The starting design is a nanobody set against a mostly helical face of a SUI1 domain-containing protein from Nosematidae.

Target: MENGLSEQEIKLIKIKVQHVRNKKITKIENIPSGDCDRVLDILKKKMACGGSKHADGTIQIQGDKTHTDIVNIIKTLVEGCRVEMNGRVS

Starting nanobody: QVQLQESGGGLVQAGGSLRLSCAASGSLSSNYVAGWYRQAPGKQREFVAISDSSFTYYAGSVKGRFTISRDNAKNTVYLQMNSLEPEDTAVYYCNVGDGFDNYWGQGTQVTVSA

Backbone model:
């Protein structure tokens, strides 16, 4: 379990856009707790937008950021992760 | 397939400077993301800096002293380290994210003596 990694143990980070009233937000789910603060701070600064984290490991940022290099940023910041966005898994 | 090789590490006295290089063999897209990490003995690997083509971000402990940069003609990423302190002693690793791939170098040792 602890050192025999399988595909089921690979972190799958999910990126999706939600509509809230008249706004779009980008949600990033399943970020390991030790990475959340750094990921959030980097995304807010790079994209000049607001954002927050939730206790469940979800980060949300203002706007639809799925047309940016967000996948490359996440994969560089979170070791060994896979990223799902728009039904595609990297 | 991209391979990364760090260089430029060594022994330096506190207050000194070093420039690390991370040379990529193979093709990188124009949209690659590069980062530097470091690991001191007995500690977890820690984030140092990240950049893309127009954005940079630094760990608080190195901000103002370290600068990440790149020379795409040479396929190389740099970390300029100024005002070095003994607490900067570590193996420094570069990391590149490019599309669906993520690459790591083997690391270069930086030792800062008091």
């Amino acid at each position: 379990m602890e050192n025999g990694l399988s595909e089921q143990e690979i972190k799958l980070i999910k990126i999706k856009v939600q509509h809230v009233r008249n706004k779009k937000i980008t949600k990033i789910e399943n970020i390991p707790s030790g990475d959340c603060d750094r990921v959030l701070d980097i995304l807010k600064k790079k994209m000049a937008c607001g954002g927050s984290k939730h206790a469940d490991g979800t980060i949300q940022i203002q706007g639809d950021k799925t047309h940016t290099d967000i996948v490359n940023i996440i994969k560089t910041l979170v070791e060994g992760c896979r990223v799902e966005m728009n039904g595609r898994v990297s | 397939q991209v391979q990364l090789q760090e260089s430029g590490g060594g022994l330096v006295q506190a207050g000194g400077s070093l420039r690390l290089s991370c040379a990529a063999s193979g093709s990188l897209s124009s949209n690659y993301v590069a980062g530097w990490y470091r690991q001191a003995p007995g500690k977890q690997r820690e984030f140092v800096a990240i950049s893309d083509s127009s954005f940079t971000y630094y760990a608080g402990s190195v901000k103002g002293r370290f600068t990440i940069s790149r020379d795409n003609a040479k396929n190389t990423v740099y970390l300029q380290m100024n005002s070095l302190e003994p607490e900067d002693t570590a193996v420094y690793y570069c990391n590149v994210g490019d599309g669906f791939d993520n690459y790591w170098g083997q690391g270069t040792q930086v030792t800062v003596s008091a």

Residues are numbered sequentially along each chain, not by an antibody scheme. The nanobody's CDR2 lies against target D41, I42, K45 and K46, while CDR1 and CDR3 meet around target N72. Its framework joins in, with F47 on target R38 and L77 and a salt bridge from R45 to target E79. All structures and outcomes are computed, not measured, with each effect judged by comparing predicted interfaces.

## G97R and D98N

In CDR3, G97 grazes target N72 and T76, and D98 grazes N72. What do G97R and D98N do together?

Prediction: The variant ranks far worse, with no reliable binding pose. Arginine may be too bulky here, but the two mutations cannot be judged separately.

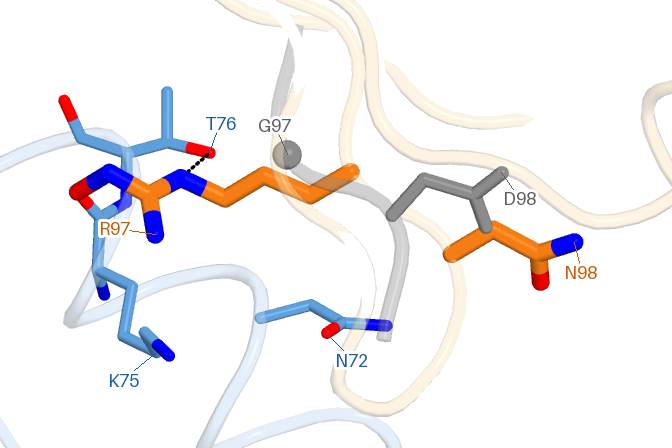
G97R and D98N near target N72, K75 and T76, with old side chains gray, new ones orange and target residues blue. Each close-up shows one of several predicted models, with close polar atoms joined by dashes; some don't hold up in repeat predictions, and the text doesn't count them.

## F55Q

F55 in CDR2 rests on target I42, K45 and K46. How does F55Q fare?

Prediction: It ranks far worse, and its placement is uncertain. The ring probably covers isoleucine and the hydrocarbon stems of the lysines in a way a polar amide cannot.

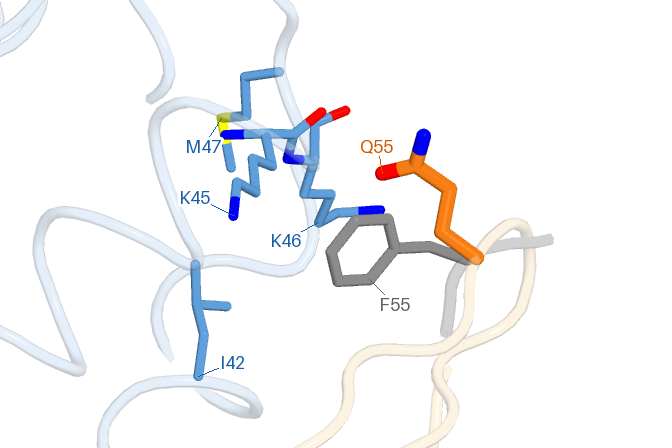
F55Q, overlaid on the parent's pose, by target I42, K45 and K46.

## Y57R

Y57 in CDR2 hydrogen-bonds to target D41 and lies against D41, I42 and K45. What follows from Y57R?

Prediction: A far worse ranking follows, without a dependable pose. Arginine could pair with target D41, but it likely sacrifices ring packing and brings positive charge near K45.

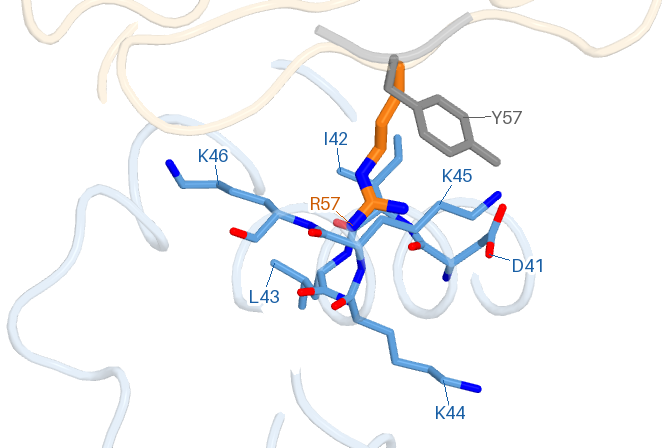
Y57R, overlaid on the parent's pose, by target D41, I42 and K45.

## Y57W

What if that same tyrosine, against target D41, I42 and K45, undergoes Y57W?

Prediction: This too ranks far worse and has no clear pose. Aromatic character alone seems insufficient, suggesting that tyrosine's size, hydroxyl or both matter.

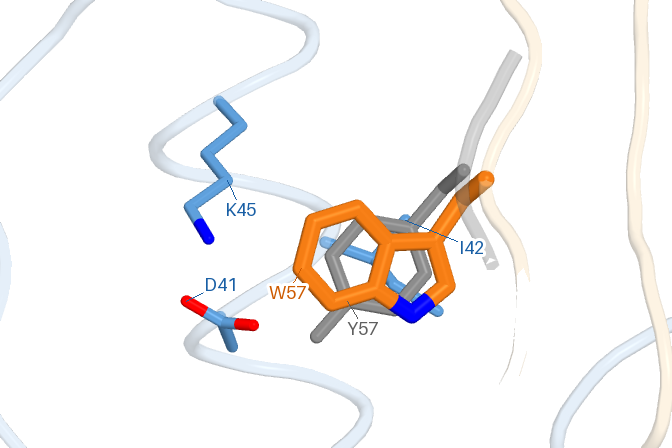
Y57W beside target D41, I42 and K45.

## V33N and G97D

V33 in CDR1 nestles against target N72, I73 and T76, and binder G97 skims N72 and T76. How do V33N and G97D compare with the parent sequence?

Prediction: The pair ranks far worse and cannot be placed reliably. Polar groups may be costly to bury here, though either mutation could be responsible.

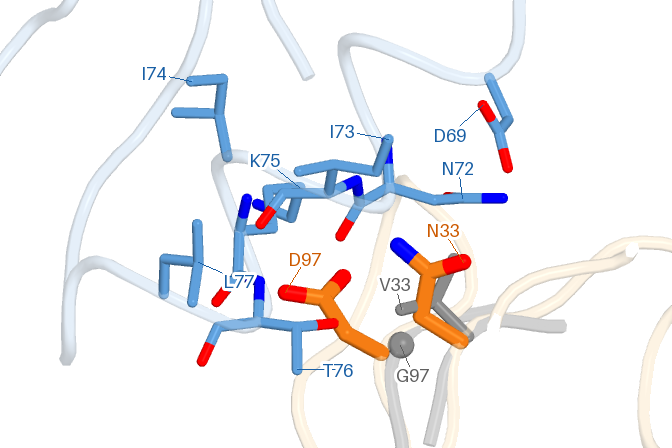
V33N and G97D, overlaid on the parent's pose, near target N72, I73 and T76.

## G97A

Binder G97 has only faint contact with target N72 and T76. What does G97A do?

Prediction: It ranks better and becomes the parent sequence. Alanine packs against target N72, although binder N31 loses its backbone hydrogen bond to that residue. The methyl plausibly fills a small gap and steadies the loop.

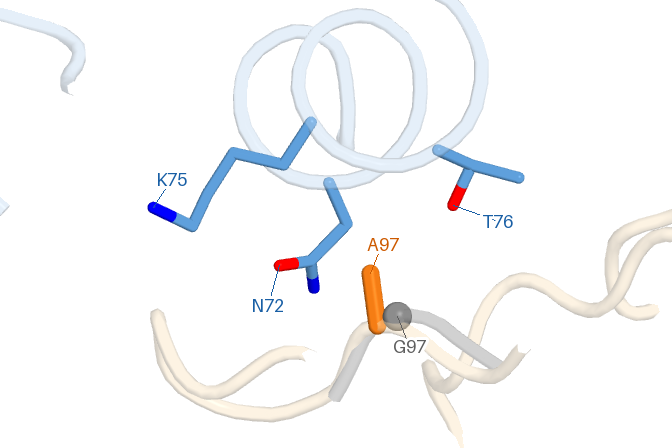
G97A beside target N72, K75 and T76.

## F55D

How does F55D fare, replacing the binder ring that covers target I42, K45 and K46?

Prediction: The variant ranks far worse, with no trustworthy pose. Together with F55Q, this suggests that the patch needs nonpolar coverage more than a charge opposite to its lysines.

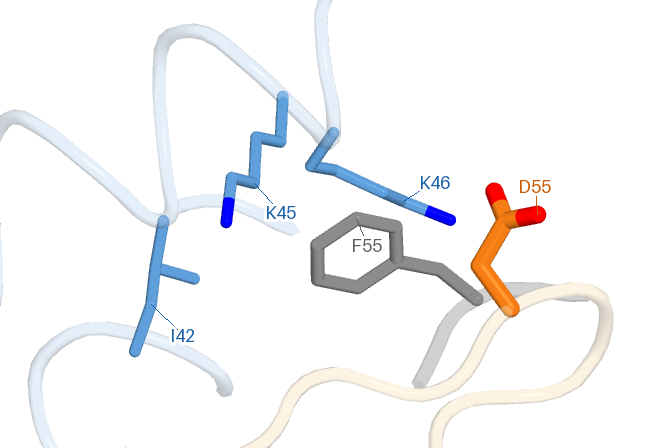
F55D beside target I42, K45 and K46.

## G99N

In the parent sequence, G99 of CDR3 only brushes target N72. What comes of G99N?

Prediction: It ranks better and is carried forward. The asparagine lightly touches target N72 and R88. Binder F100 gains a backbone hydrogen bond to target N72, while binder N102 loses its bond to the backbone of target K75. The benefit may come from a shift in the loop.

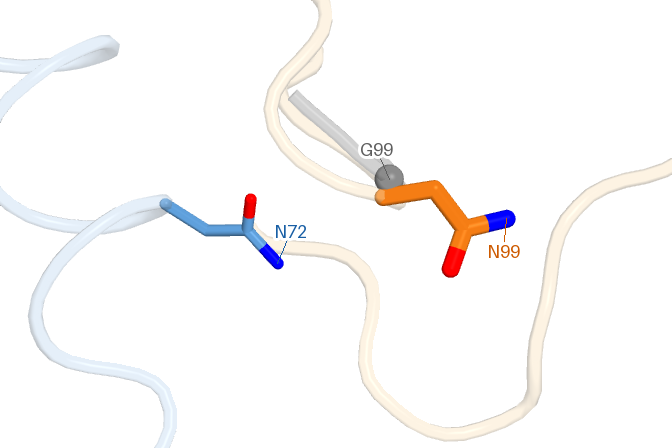
G99N beside target N72.

## D98E

Binder D98 scarcely reaches target N72. Does D98E, one carbon longer, change the ranking?

Prediction: The ranking stays about the same, and the mutation is not kept. Binder N95 gains a hydrogen bond to the backbone of target T76, but glutamate still only grazes N72, so its length probably adds little.

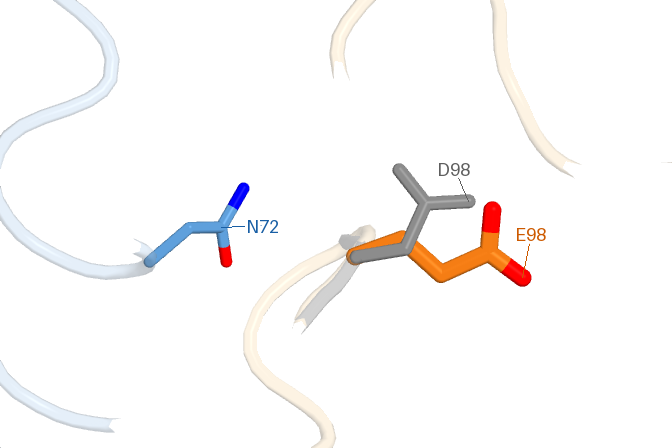
D98E beside target N72.

## V33K and F100E

Binder V33 sits against target D69, N72, I73 and T76. Binder F100 covers target V71, R88 and S90 and makes a backbone hydrogen bond to N72. What happens with V33K and F100E?

Prediction: Together they rank far worse, and no dependable pose emerges. Both variants that replace V33 fare badly, hinting that its site prefers a compact nonpolar residue, but neither isolates that mutation.

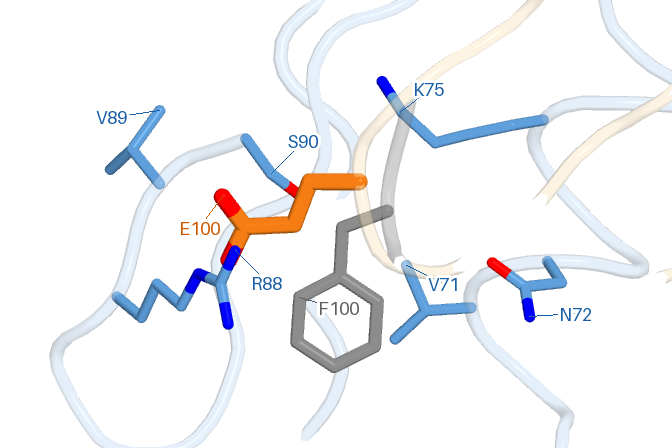
F100E, overlaid on the parent's pose, near target V71, N72, R88 and S90.

## D52N

D52 in CDR2 forms a salt bridge with target K46 but lies near the like charge of target D69. What is the effect of D52N?

Prediction: It ranks worse. Asparagine hydrogen-bonds to target D69, and binder F100 gains a backbone bond to target K75, but the salt bridge is gone. That attraction apparently outweighs the nearby repulsion.

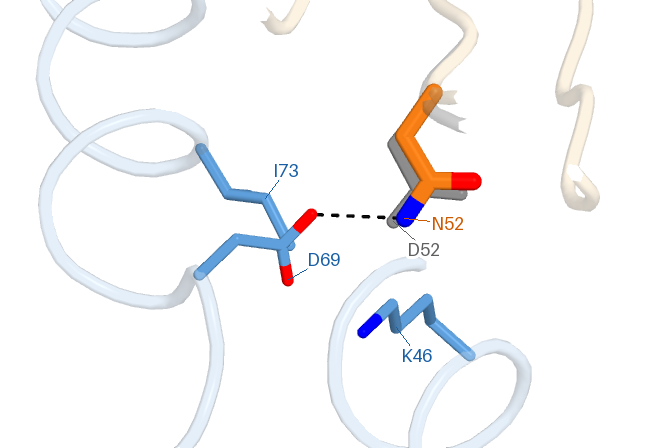
D52N among target K46, D69 and I73.

## F100S

Binder F100 lies on target V71, R88 and S90, with a backbone bond to N72. How does F100S compare?

Prediction: It ranks about level with the parent sequence, which stays in place. Serine gives up the packing but has backbone hydrogen bonds to both target N72 and K75. Either the ring contributes little or the extra bond compensates.

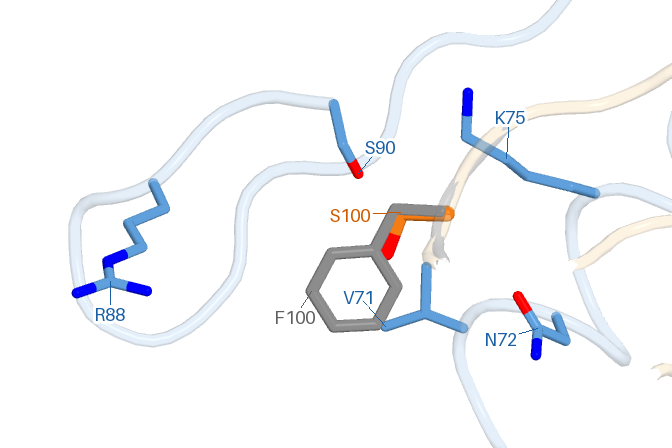
F100S near target V71, N72, K75, R88 and S90.

## A97N

Binder A97 presses against target N72. What does A97N bring?

Prediction: The ranking hardly moves, so alanine stays. Asparagine contacts target N72 and K75 and hydrogen-bonds to T76, while binder Y37 gains a bond to the backbone of target L77. The cost of stripping water from the amide may offset these gains.

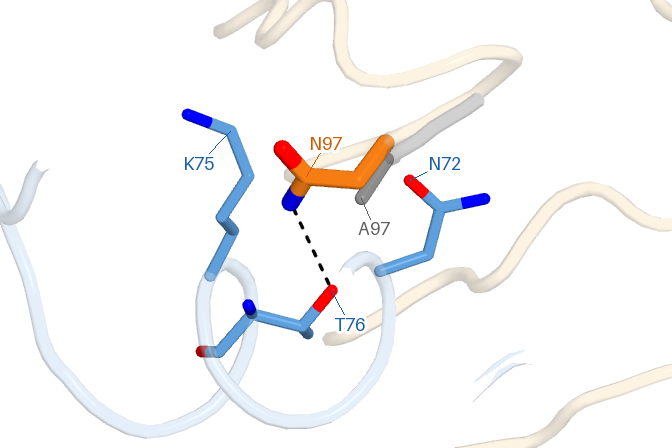
A97N beside target N72, K75 and T76.

## D101T

D101 in CDR3 has only glancing contact with target K75. Does D101T make a difference?

Prediction: The variant ranks much the same and is set aside. Threonine touches target K75 just as lightly, suggesting that the negative charge contributes little.

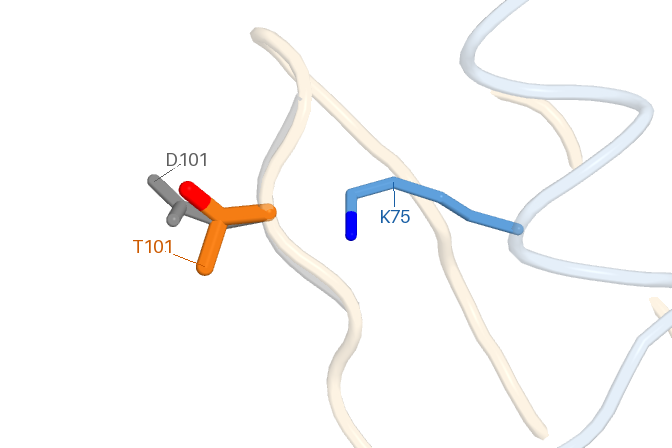
D101T beside target K75.

## F100G and N102P

Binder F100 contacts target V71, N72, R88 and S90, and binder N102 leans on target K75. How do F100G and N102P fare together?

Prediction: They rank better, and both enter the parent sequence. Glycine makes backbone hydrogen bonds to target N72 and K75, and proline keeps the K75 packing. Binder N31 regains its bond to target N72, binder N95 bonds to the backbone of target T76, and binder A97 now meets target K75. Flexible glycine and rigid proline may settle the loop against the helix, though neither can be credited alone.

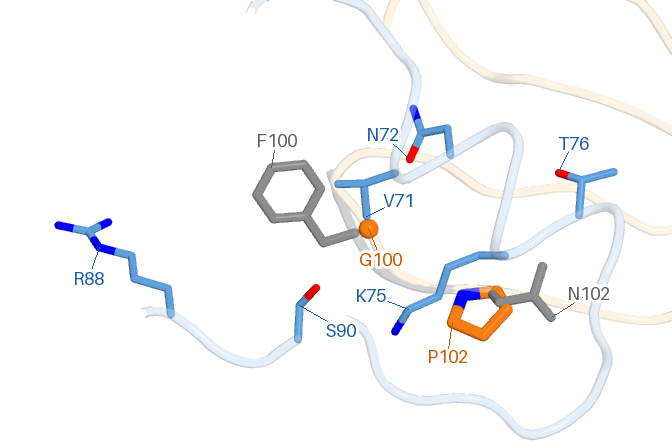
F100G and N102P near target V71, N72, K75 and T76.

## I50V

I50 in CDR2 rests against target T76 and L77. What results from I50V?

Prediction: There is no real change in rank, and isoleucine is retained. Valine keeps the packing with target L77 but not T76, so the latter contact seems dispensable.

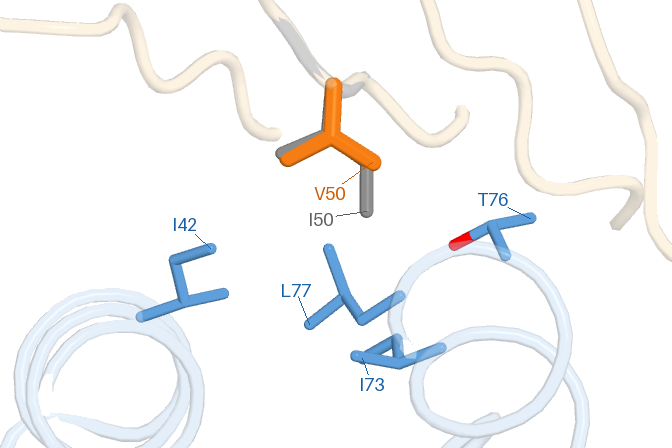
I50V near target I42, I73, T76 and L77.

## The resulting design

The best design carries G97A, G99N, F100G and N102P. It ranks far better than the start, and its interface is predicted with confidence.

Final nanobody: QVQLQESGGGLVQAGGSLRLSCAASGSLSSNYVAGWYRQAPGKQREFVAISDSSFTYYAGSVKGRFTISRDNAKNTVYLQMNSLEPEDTAVYYCNVADNGDPYWGQGTQVTVSA

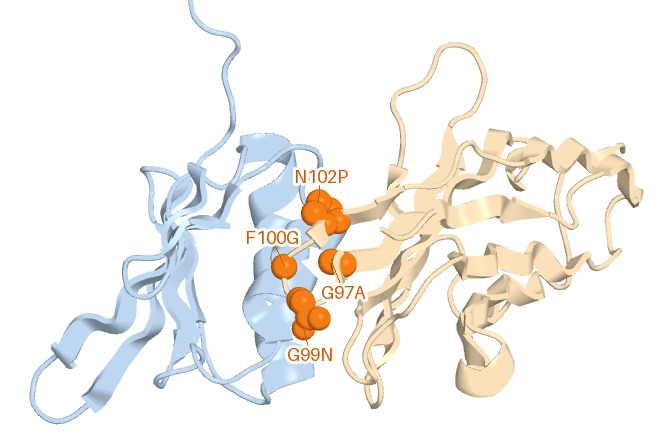
The final complex, with the target pale blue, the binder pale orange and side chains that differ from the start as orange spheres.

At the target patch of D41, I42, K45 and K46, the predictions favor a binder with phenylalanine at 55, tyrosine at 57 and aspartate at 52 to pair with target K46. Binder V33, F47 and I50 supply nonpolar packing around target I73, T76 and L77, with valine also tolerated at 50. The framework contacts, including binder Y37 and R45, persist but are untested.

Along target N72, K75 and T76, the predictions favor a CDR3 that fits closely and bonds through its backbone: alanine or asparagine at 97, asparagine at 99, and glycine at 100 paired with proline at 102. Binder positions 98 and 101 tolerate the single mutations tried.

The predictions argue against polar replacements for binder F55, arginine or tryptophan at 57, and neutralizing D52. Polar or charged residues at 33 and charged ones at 97 also look risky, though that evidence comes only from paired mutations.